Nanobody design against a Desulfuromonadales cation transporter

This site on a cation transporter from Desulfuromonadales posed a mixed chemical problem. Its helices, strands and loops placed hydrophobic side chains beside acidic and basic ones, so a binder had to cover greasy surface while leaving charges and exposed backbone with partners or access to water. The structures and effects on binding described here are a prediction model's informed guesses, not measurements.

Target sequence, possibly a single domain of the protein: MTETRKRQAITELFRVADYARIAHHIRGRIRIKFPLAAKKGLADIALESLAGQLPGVQHYRINGKNGSLVIDYDPAVIPCQMWERIINSAPEGRPALAEELLSIWTHSLEGEQA

Starting nanobody (VHH) sequence: QVQLQESGGGLVQAGGSLRLSCAASGRNVDKYGMGWFRQAPGKEREFVATVDAFFGTPVYADFVKGRFTLSRDNAKNMVYLQMNSLKPEDTAVYYCGAAGLSGSLRDPETYTYWGQGTQVTVSS

Predicted complex (target, then binder):
């Protein structure tokens, strides 16, 4: 995945985060809820493909009826606090957060953890 | 890993109707956003209608103007495009796609799996 495509995905991730709320989060597993407004506001995004491409994501489940997304992830790849920082980010902090996520993503793709 | 096959194309008179079908097979096909695109000779592939996998919300190109209806049956792994009030301008090869990359469902670059296409010809 090229850096350009990673940056595009991160931009989409912040758009998704504007709708997202954390319903439950433990180390390695996060449940995200979307309000009804996300149904229209995110209709043009391949949200499932985005979730599956993020670094450290191992498995995800969707329930469109409830607006619920459950993600299982490797906390050694993406720190637990990163999910909360992304979802709760203000626009002013997003450029720095984007570079931090890009660094994590680039490291996870360039090197396999032994 | 996802295979797509379109059917239901053919020759129809202007004002007529056709129903296109897209049969999807493979692992986790219900997790993909799906789209119908069309390509006329000498033109680029253009967005017709899409449906996301998460909410199941259909989105249509402006030229559709209520004439086409997209539906998705995850139990059968089928996506349908009901095309009514067909015009000669609708003549094209219609492709079914599955979104394997992040991005806009309107953008053909988001789609990594495509069917072979089905010809729709609308005579005046």
């Amino acid at each position: 995945m090229t850096e350009t495509r990673k940056r595009q995905a991160i931009t989409e991730l912040f758009r998704v985060a504007d709708y997202a709320r954390i319903a439950h989060h433990i180390r390695g597993r996060i449940r995200i809820k979307f309000p009804l407004a996300a149904k229209k506001g995110l209709a043009d995004i391949a949200l499932e493909s985005l979730a599956g491409q993020l670094p450290g994501v191992q498995h995800y489940r969707i329930n469109g009826k409830n607006g619920s997304l459950v993600i299982d992830y490797d906390p050694a790849v993406i720190p637990c606090q990163m999910w909360e920082r992304i979802i709760n980010s203000a626009p002013e902090g997003r450029p720095a957060l984007a570079e931090e996520l890009l660094s994590i993503w680039t490291h996870s793709l360039e090197g396999e953890q032994a | 890993q996802v295979q797509l096959q379109e059917s239901g194309g053919g020759l129809v008179q202007a004002g007529g109707s056709l129903r296109l079908s897209c049969a999807a097979s493979g692992r986790n096909v219900d997790k993909y956003g799906m789209g119908w695109f069309r390509q006329a000779p000498g033109k680029e592939r253009e967005f017709v209608a899409t449906v996301d996998a998460f909410f199941g919300t259909p989105v249509y190109a402006d030229f559709v103007k209520g004439r086409f209806t997209l539906s998705r049956d995850n139990a059968k792994n089928m996506v349908y495009l009901q095309m009514n009030s067909l015009k000669p301008e609708d003549t094209a090869v219609y492709y079914c796609g599955a979104a394997g990359l992040s991005g806009s469902l309107r953008d053909p670059e988001t789609y990594t799996y495509w069917g072979q296409g089905t010809q729709v010809t609308v005579s005046s």

Residues are numbered sequentially along each chain, not by an antibody scheme. Each trial made one replacement in the template, the best design up to that point, and was judged against it.

Trial 1. A53P replaced a CDR2 alanine that rested against the target's Glu48. For the A53P variant, we'd expect binding to be much weaker than the template's. No reliable pose emerged, so there were no new contacts to read. Proline restricts the backbone and removes its amide hydrogen, which this part of the loop may not have tolerated.

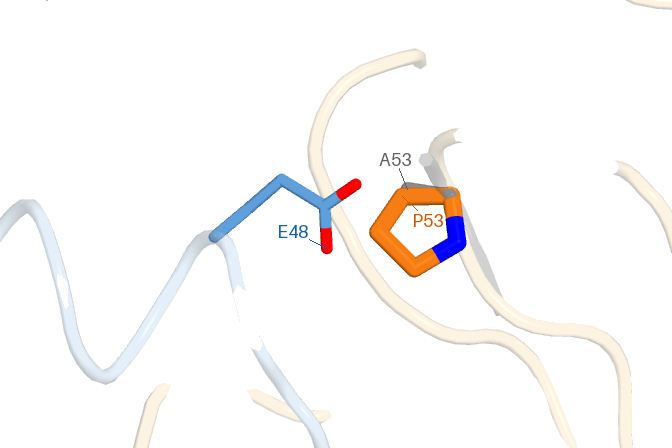
A53P (old side chain gray, new orange), laid onto the earlier design's pose beside target Glu48 (blue). Each close-up shows one of several predicted models, with close polar atoms joined by dashes; the text counts only contacts that most of the models share.

Trial 2. S104R replaced a CDR3 serine that only grazed the target's Glu12 and Asp44. There was reason to expect that S104R would make binding stronger, and it joined the template. The arginine lay against Asp44 and formed a salt bridge with it, while the binder's Leu105 and Arg106 gained backbone hydrogen bonds to the same aspartate. This pairing apparently outweighed the like charge of the target's nearby Arg15.

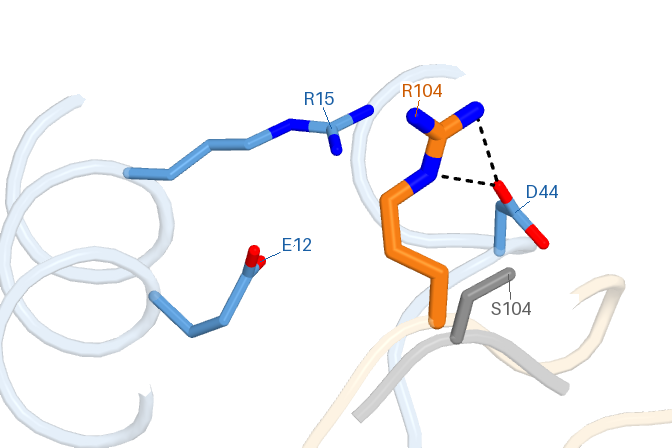
S104R with target Glu12, Arg15 and Asp44.

Trial 3. A99R replaced a CDR3 alanine whose backbone hydrogen-bonded to the target's Ser49. For A99R, the model expected binding to fall sharply. It could not place the variant with confidence. A long, charged side chain may have found no room where the loop ran close to the target.

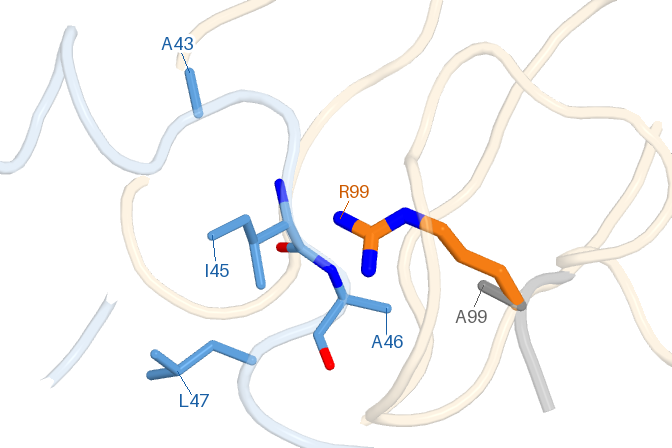
A99R laid onto the earlier design's pose, with target Ala43, Ile45, Ala46 and Leu47.

Trial 4. F54N replaced a CDR2 phenylalanine nestled among the target's Phe34, Leu47, Ile62, Gly67, Ser68 and Leu69, with a backbone hydrogen bond to Glu48. For the F54N variant, we'd expect far weaker binding than the template's. The prediction gave no dependable complex. A small polar amide probably could not stand in for an aromatic ring in this largely hydrophobic pocket.

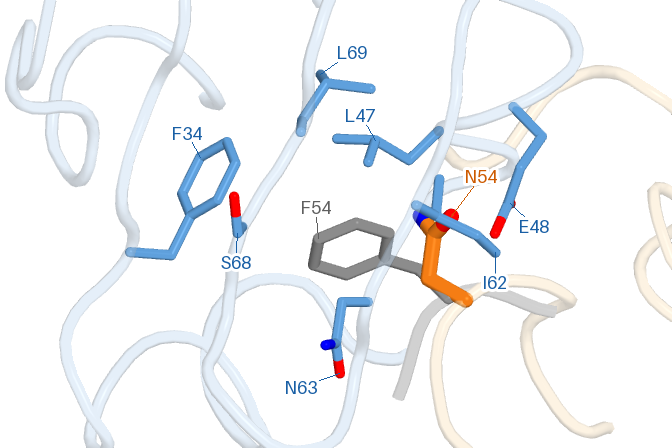
F54N laid onto the earlier design's pose, with target residues including Phe34, Leu47, Ile62 and Leu69.

Trial 5. L101V shortened a CDR3 leucine that brushed the target's Arg5, Ala46, Ser49 and Gln53. There was reason to expect that L101V would make binding neither stronger nor weaker, so the template stayed. Valine made the same light contacts, though backbone hydrogen bonds from the binder's Gly100 to Gln53, and from its Leu105 and Arg106 to Asp44, were lost. The leucine side chain seemed to contribute little.

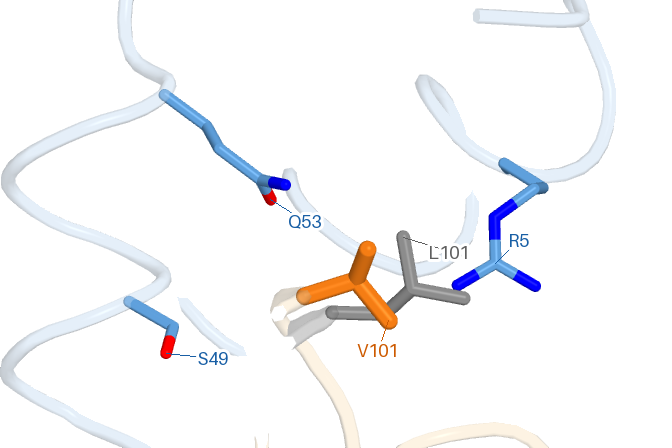
L101V with target Arg5, Ser49 and Gln53.

Trial 6. K31R replaced a CDR1 lysine that lay against the target's Tyr60. For K31R, the model expected binding to hold, and the lysine was kept. Arginine preserved the charge but only skimmed Tyr60 and Glu48. It formed no salt bridge with the glutamate, which may explain why nothing was gained.

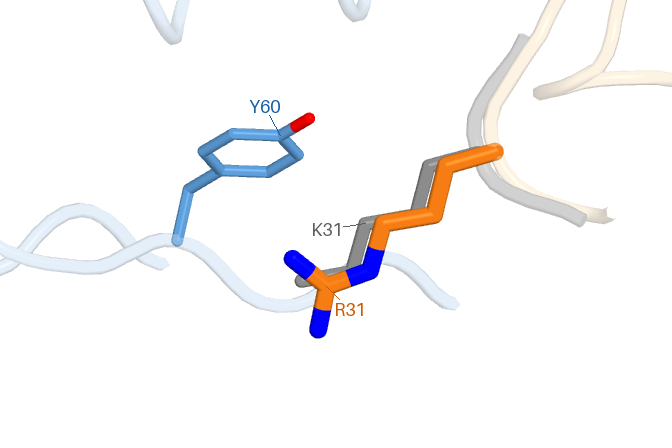
K31R with target Tyr60.

Trial 7. F54W enlarged the binder's ring in the pocket lined by the target's Phe34, Leu47, Ile62 and Leu69. For the F54W variant, we'd expect binding to be stronger than the template's, and it was carried forward. Tryptophan kept those neighbors and also pressed against Glu48, Ala51 and Tyr60, giving up Gly67, Ser68 and the backbone bond to Glu48. The binder's Phe55 gained contact with Leu47 and Gly64, and its Thr57 with Lys39. The broader ring likely filled the pocket more completely.

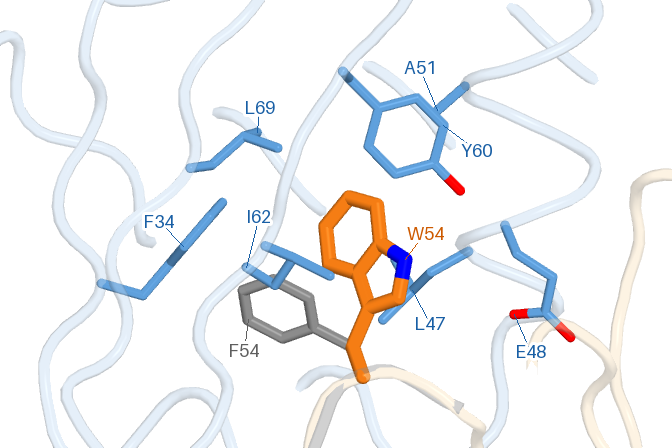
F54W with target Phe34, Leu47, Glu48, Ala51, Tyr60, Ile62 and Leu69.

Trial 8. L101Y replaced the CDR3 leucine, which in this template leaned on the target's Arg5. There was reason to expect that L101Y would make binding much weaker. The model found no convincing pose. Since valine had been tolerated, the likely trouble was the bulk of a rigid ring close to the target.

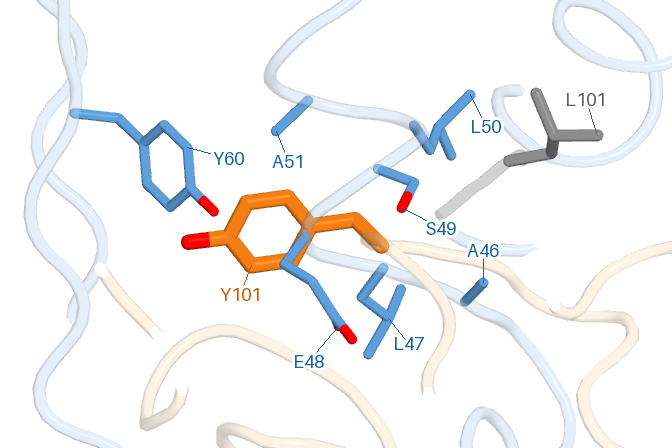
L101Y laid onto the earlier design's pose, with target Ala46 through Ala51 and Tyr60.

Trial 9. S102P replaced a CDR3 serine that touched the target's Leu50 and hydrogen-bonded to Gln53 and, through its backbone, to Arg5. For S102P, the model expected binding to rise substantially, and the template took on the proline. Its ring sat against Met1, Ala9, Ser49, Leu50 and Gln53, losing the bond to Gln53 but keeping the one to Arg5. It probably fitted snugly between the target's helices while also stiffening the loop.

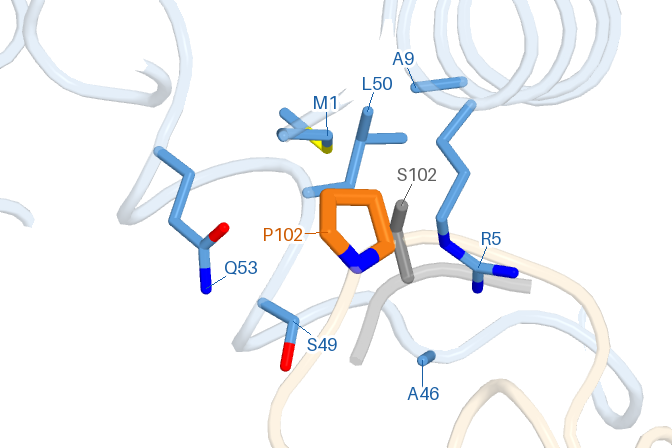
S102P with target Met1, Arg5, Ala9, Ala46, Ser49, Leu50 and Gln53.

Trial 10. P102F replaced that proline, with its contacts around the target's Ala9 and Leu50 and its bond to Arg5. For the P102F variant, we'd expect binding to be far weaker than the template's. Phenylalanine reached Ala9, Glu12, Leu13, Val16, Ile45, Leu47 and Leu50, and the binder's Leu101 met Gln53, but the Arg5 bond disappeared. In CDR2, Trp54 lost Ala51 and Tyr60, and Phe55 lost Phe34. Accommodating the large ring seemed to shift the binder at the cost of contacts elsewhere.

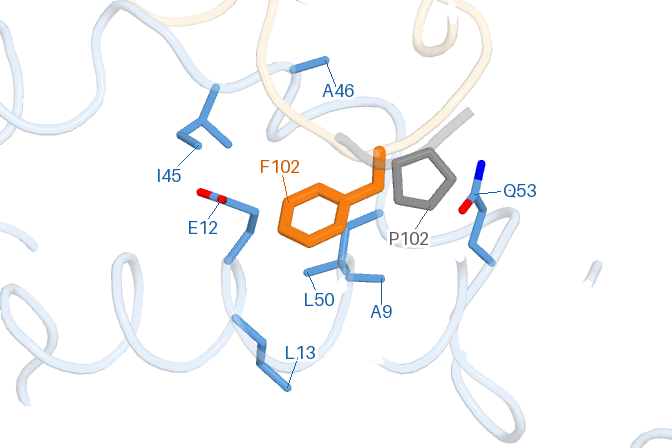
P102F with target Ala9, Glu12, Leu13, Ile45, Ala46, Leu50 and Gln53.

Trial 11. P102I put a branched side chain in place of the same proline, between the target's Ala9 and Leu50. There was reason to expect that P102I would weaken binding greatly. Isoleucine touched Ala9, Gln53 and Leu54 and lacked the Arg5 bond. The binder's Trp54 lost Ala51, and its Phe55 traded Leu47 for Leu42. With both larger hydrophobic residues faring badly, proline's advantage probably lay in its compact shape and constrained backbone.

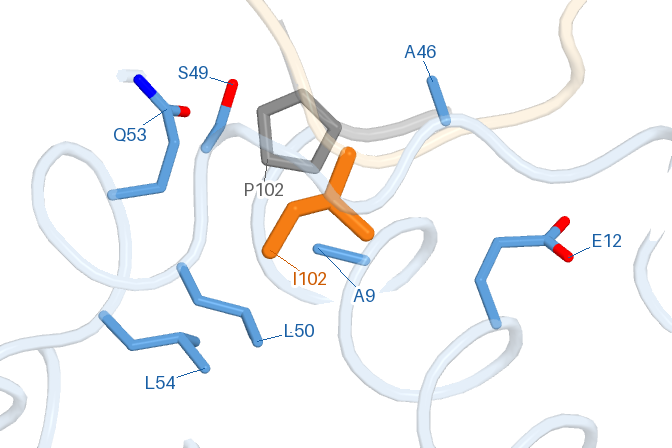
P102I with target residues including Ala9, Leu50, Gln53 and Leu54.

Trial 12. G103D replaced a CDR3 glycine joined to the target's Ala46 by a backbone-to-backbone hydrogen bond. For G103D, the model expected binding to fall steeply. The variant had no trustworthy pose. So close an approach may have left no space for a side chain, and a carboxylate would also have sat near the target's acidic Glu12 and Asp44.

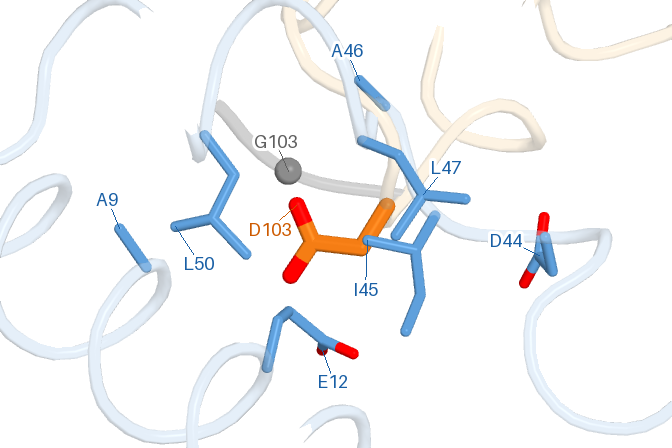
G103D laid onto the earlier design's pose, with target residues including Glu12, Asp44 and Ala46.

Trial 13. L101G removed the binder side chain that rested on the target's Arg5. For the L101G variant, we'd expect binding on par with the template's, and leucine remained. Glycine gave up that contact and made a backbone hydrogen bond to Ser49. Together with the valine and tyrosine results, this suggested a position that needed little side chain and had limited room.

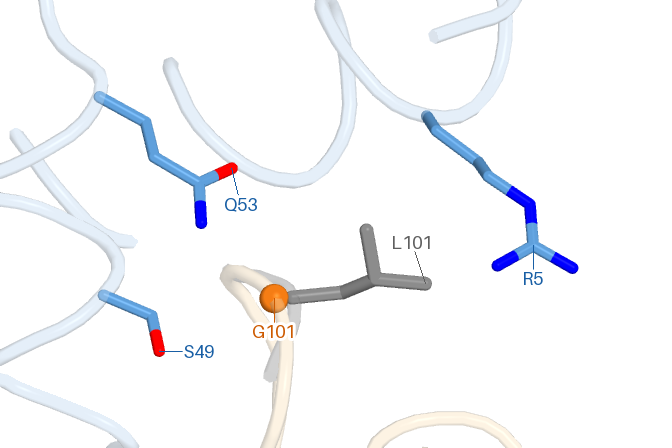
L101G with target Arg5, Ser49 and Gln53.

Trial 14. D107F replaced a CDR3 aspartate that had no lasting contact with the target. There was reason to expect that D107F would make binding weaker. Phenylalanine found no steady partner either. The binder's Leu105 lost a backbone hydrogen bond to Asp44, while its Phe55 gained contact with Leu42. These changes did not clearly explain the result, though the aspartate may have helped shape the loop.

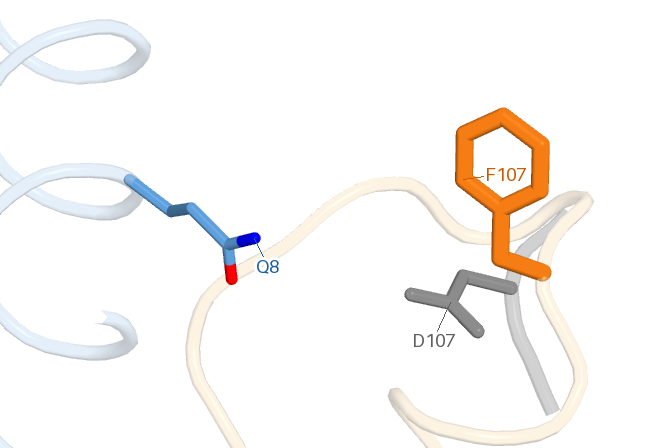
D107F with target Gln8.

Trial 15. F55E replaced a CDR2 phenylalanine that covered the target's Phe34, Ala38, Lys39, Leu47 and Gly64. For F55E, the model expected binding to drop a long way. It settled on no credible arrangement. Although Lys39 offered an opposite charge, putting a carboxylate on this mostly nonpolar patch was probably too costly.

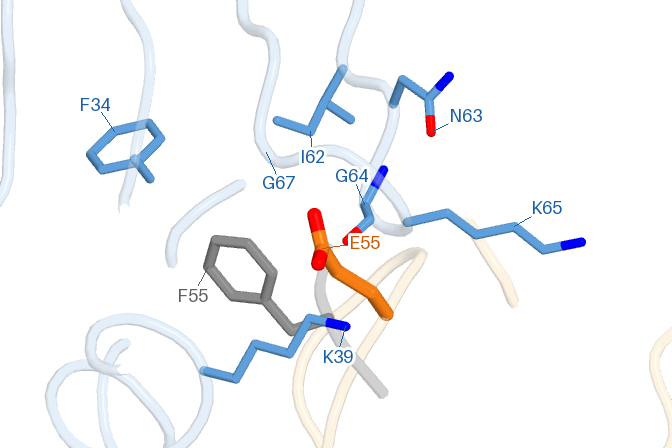
F55E laid onto the earlier design's pose, with target residues including Phe34, Lys39, Ile62 and Gly64.

Trial 16. V59A trimmed a CDR2 valine that touched the target's Ala43. For the V59A variant, we'd expect binding to match the template's, which was left unchanged. Alanine made no persistent contact, suggesting that the touch on Ala43 was worth little.

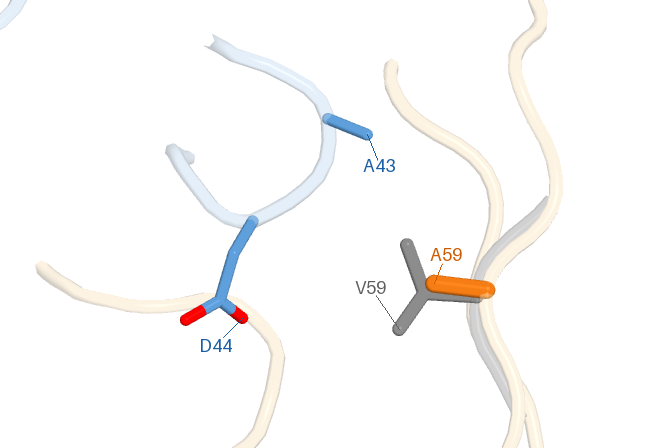
V59A with target Ala43 and Asp44.

Trial 17. E109F replaced a CDR3 glutamate that held the target's Arg5 through a salt bridge and a backbone hydrogen bond. There was reason to expect that E109F would leave binding about the same, and it was not adopted. The backbone bond survived and the salt bridge went. That ion pair may have added little, as is common where water competes for the charges.

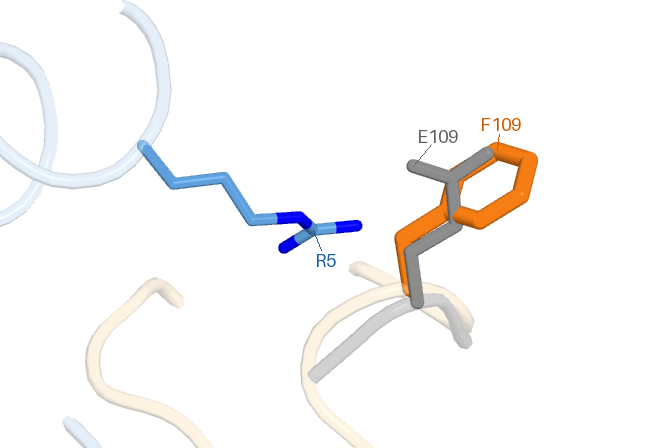
E109F with target Arg5.

Trial 18. F55Y added a hydroxyl to the binder's ring that lay on the target's Phe34, Ala38, Lys39, Leu47 and Gly64. For F55Y, the model expected binding to fall markedly. Tyrosine retained only Ala38 and Lys39, while the binder's Trp54 lost Tyr60 and its Thr57 no longer lay against Lys39. The hydroxyl likely kept the ring from seating. As with glutamate, a polar tip appeared to suit this patch poorly.

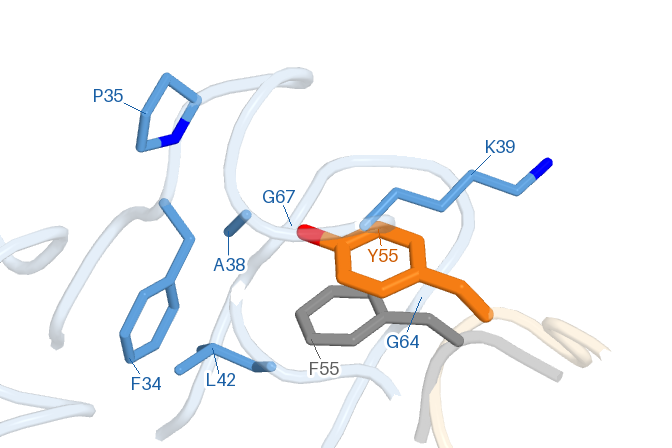
F55Y with target residues including Phe34, Ala38, Lys39, Leu42 and Gly64.

The best design overall was F54W+S102P+S104R. It had a confidently modelled interface and was predicted to bind far more strongly than the starting nanobody.

Final sequence: QVQLQESGGGLVQAGGSLRLSCAASGRNVDKYGMGWFRQAPGKEREFVATVDAWFGTPVYADFVKGRFTLSRDNAKNMVYLQMNSLKPEDTAVYYCGAAGLPGRLRDPETYTYWGQGTQVTVSS

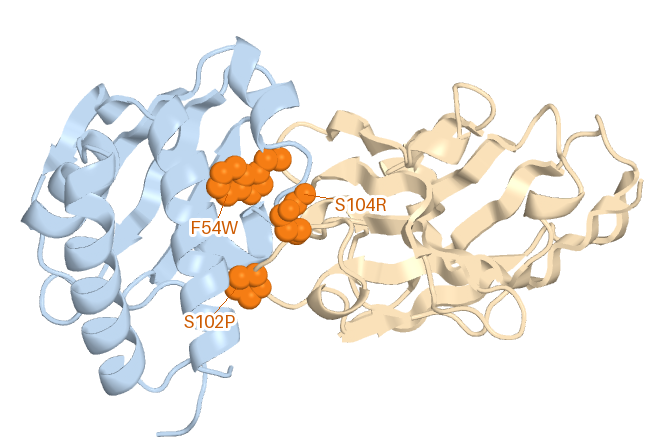
The final complex, with the target pale blue, the binder pale orange and the side chains that differ from the start as orange spheres.

The predictions favored a binder anchored by CDR2 and CDR3. In CDR2 they favored a large aromatic at position 54, tryptophan over phenylalanine, in the pocket around the target's Phe34, Leu47, Ile62 and Leu69, with phenylalanine at 55 on the adjoining patch. In CDR3 they favored proline at 102 between the target's Ala9 and Leu50, glycine at 103 against the Ala46 backbone, and arginine at 104 paired with Asp44, which the binder's Leu105 and Arg106 also held.

The changes to avoid, by these predictions, were a small polar residue at binder position 54, a charge or hydroxyl at 55, proline at 53, arginine at 99, tyrosine at 101, bulky hydrophobic residues at 102, aspartate at 103 and, less severely, phenylalanine at 107. The replacements tried at 31, 59 and 109, and smaller residues at 101, made little predicted difference.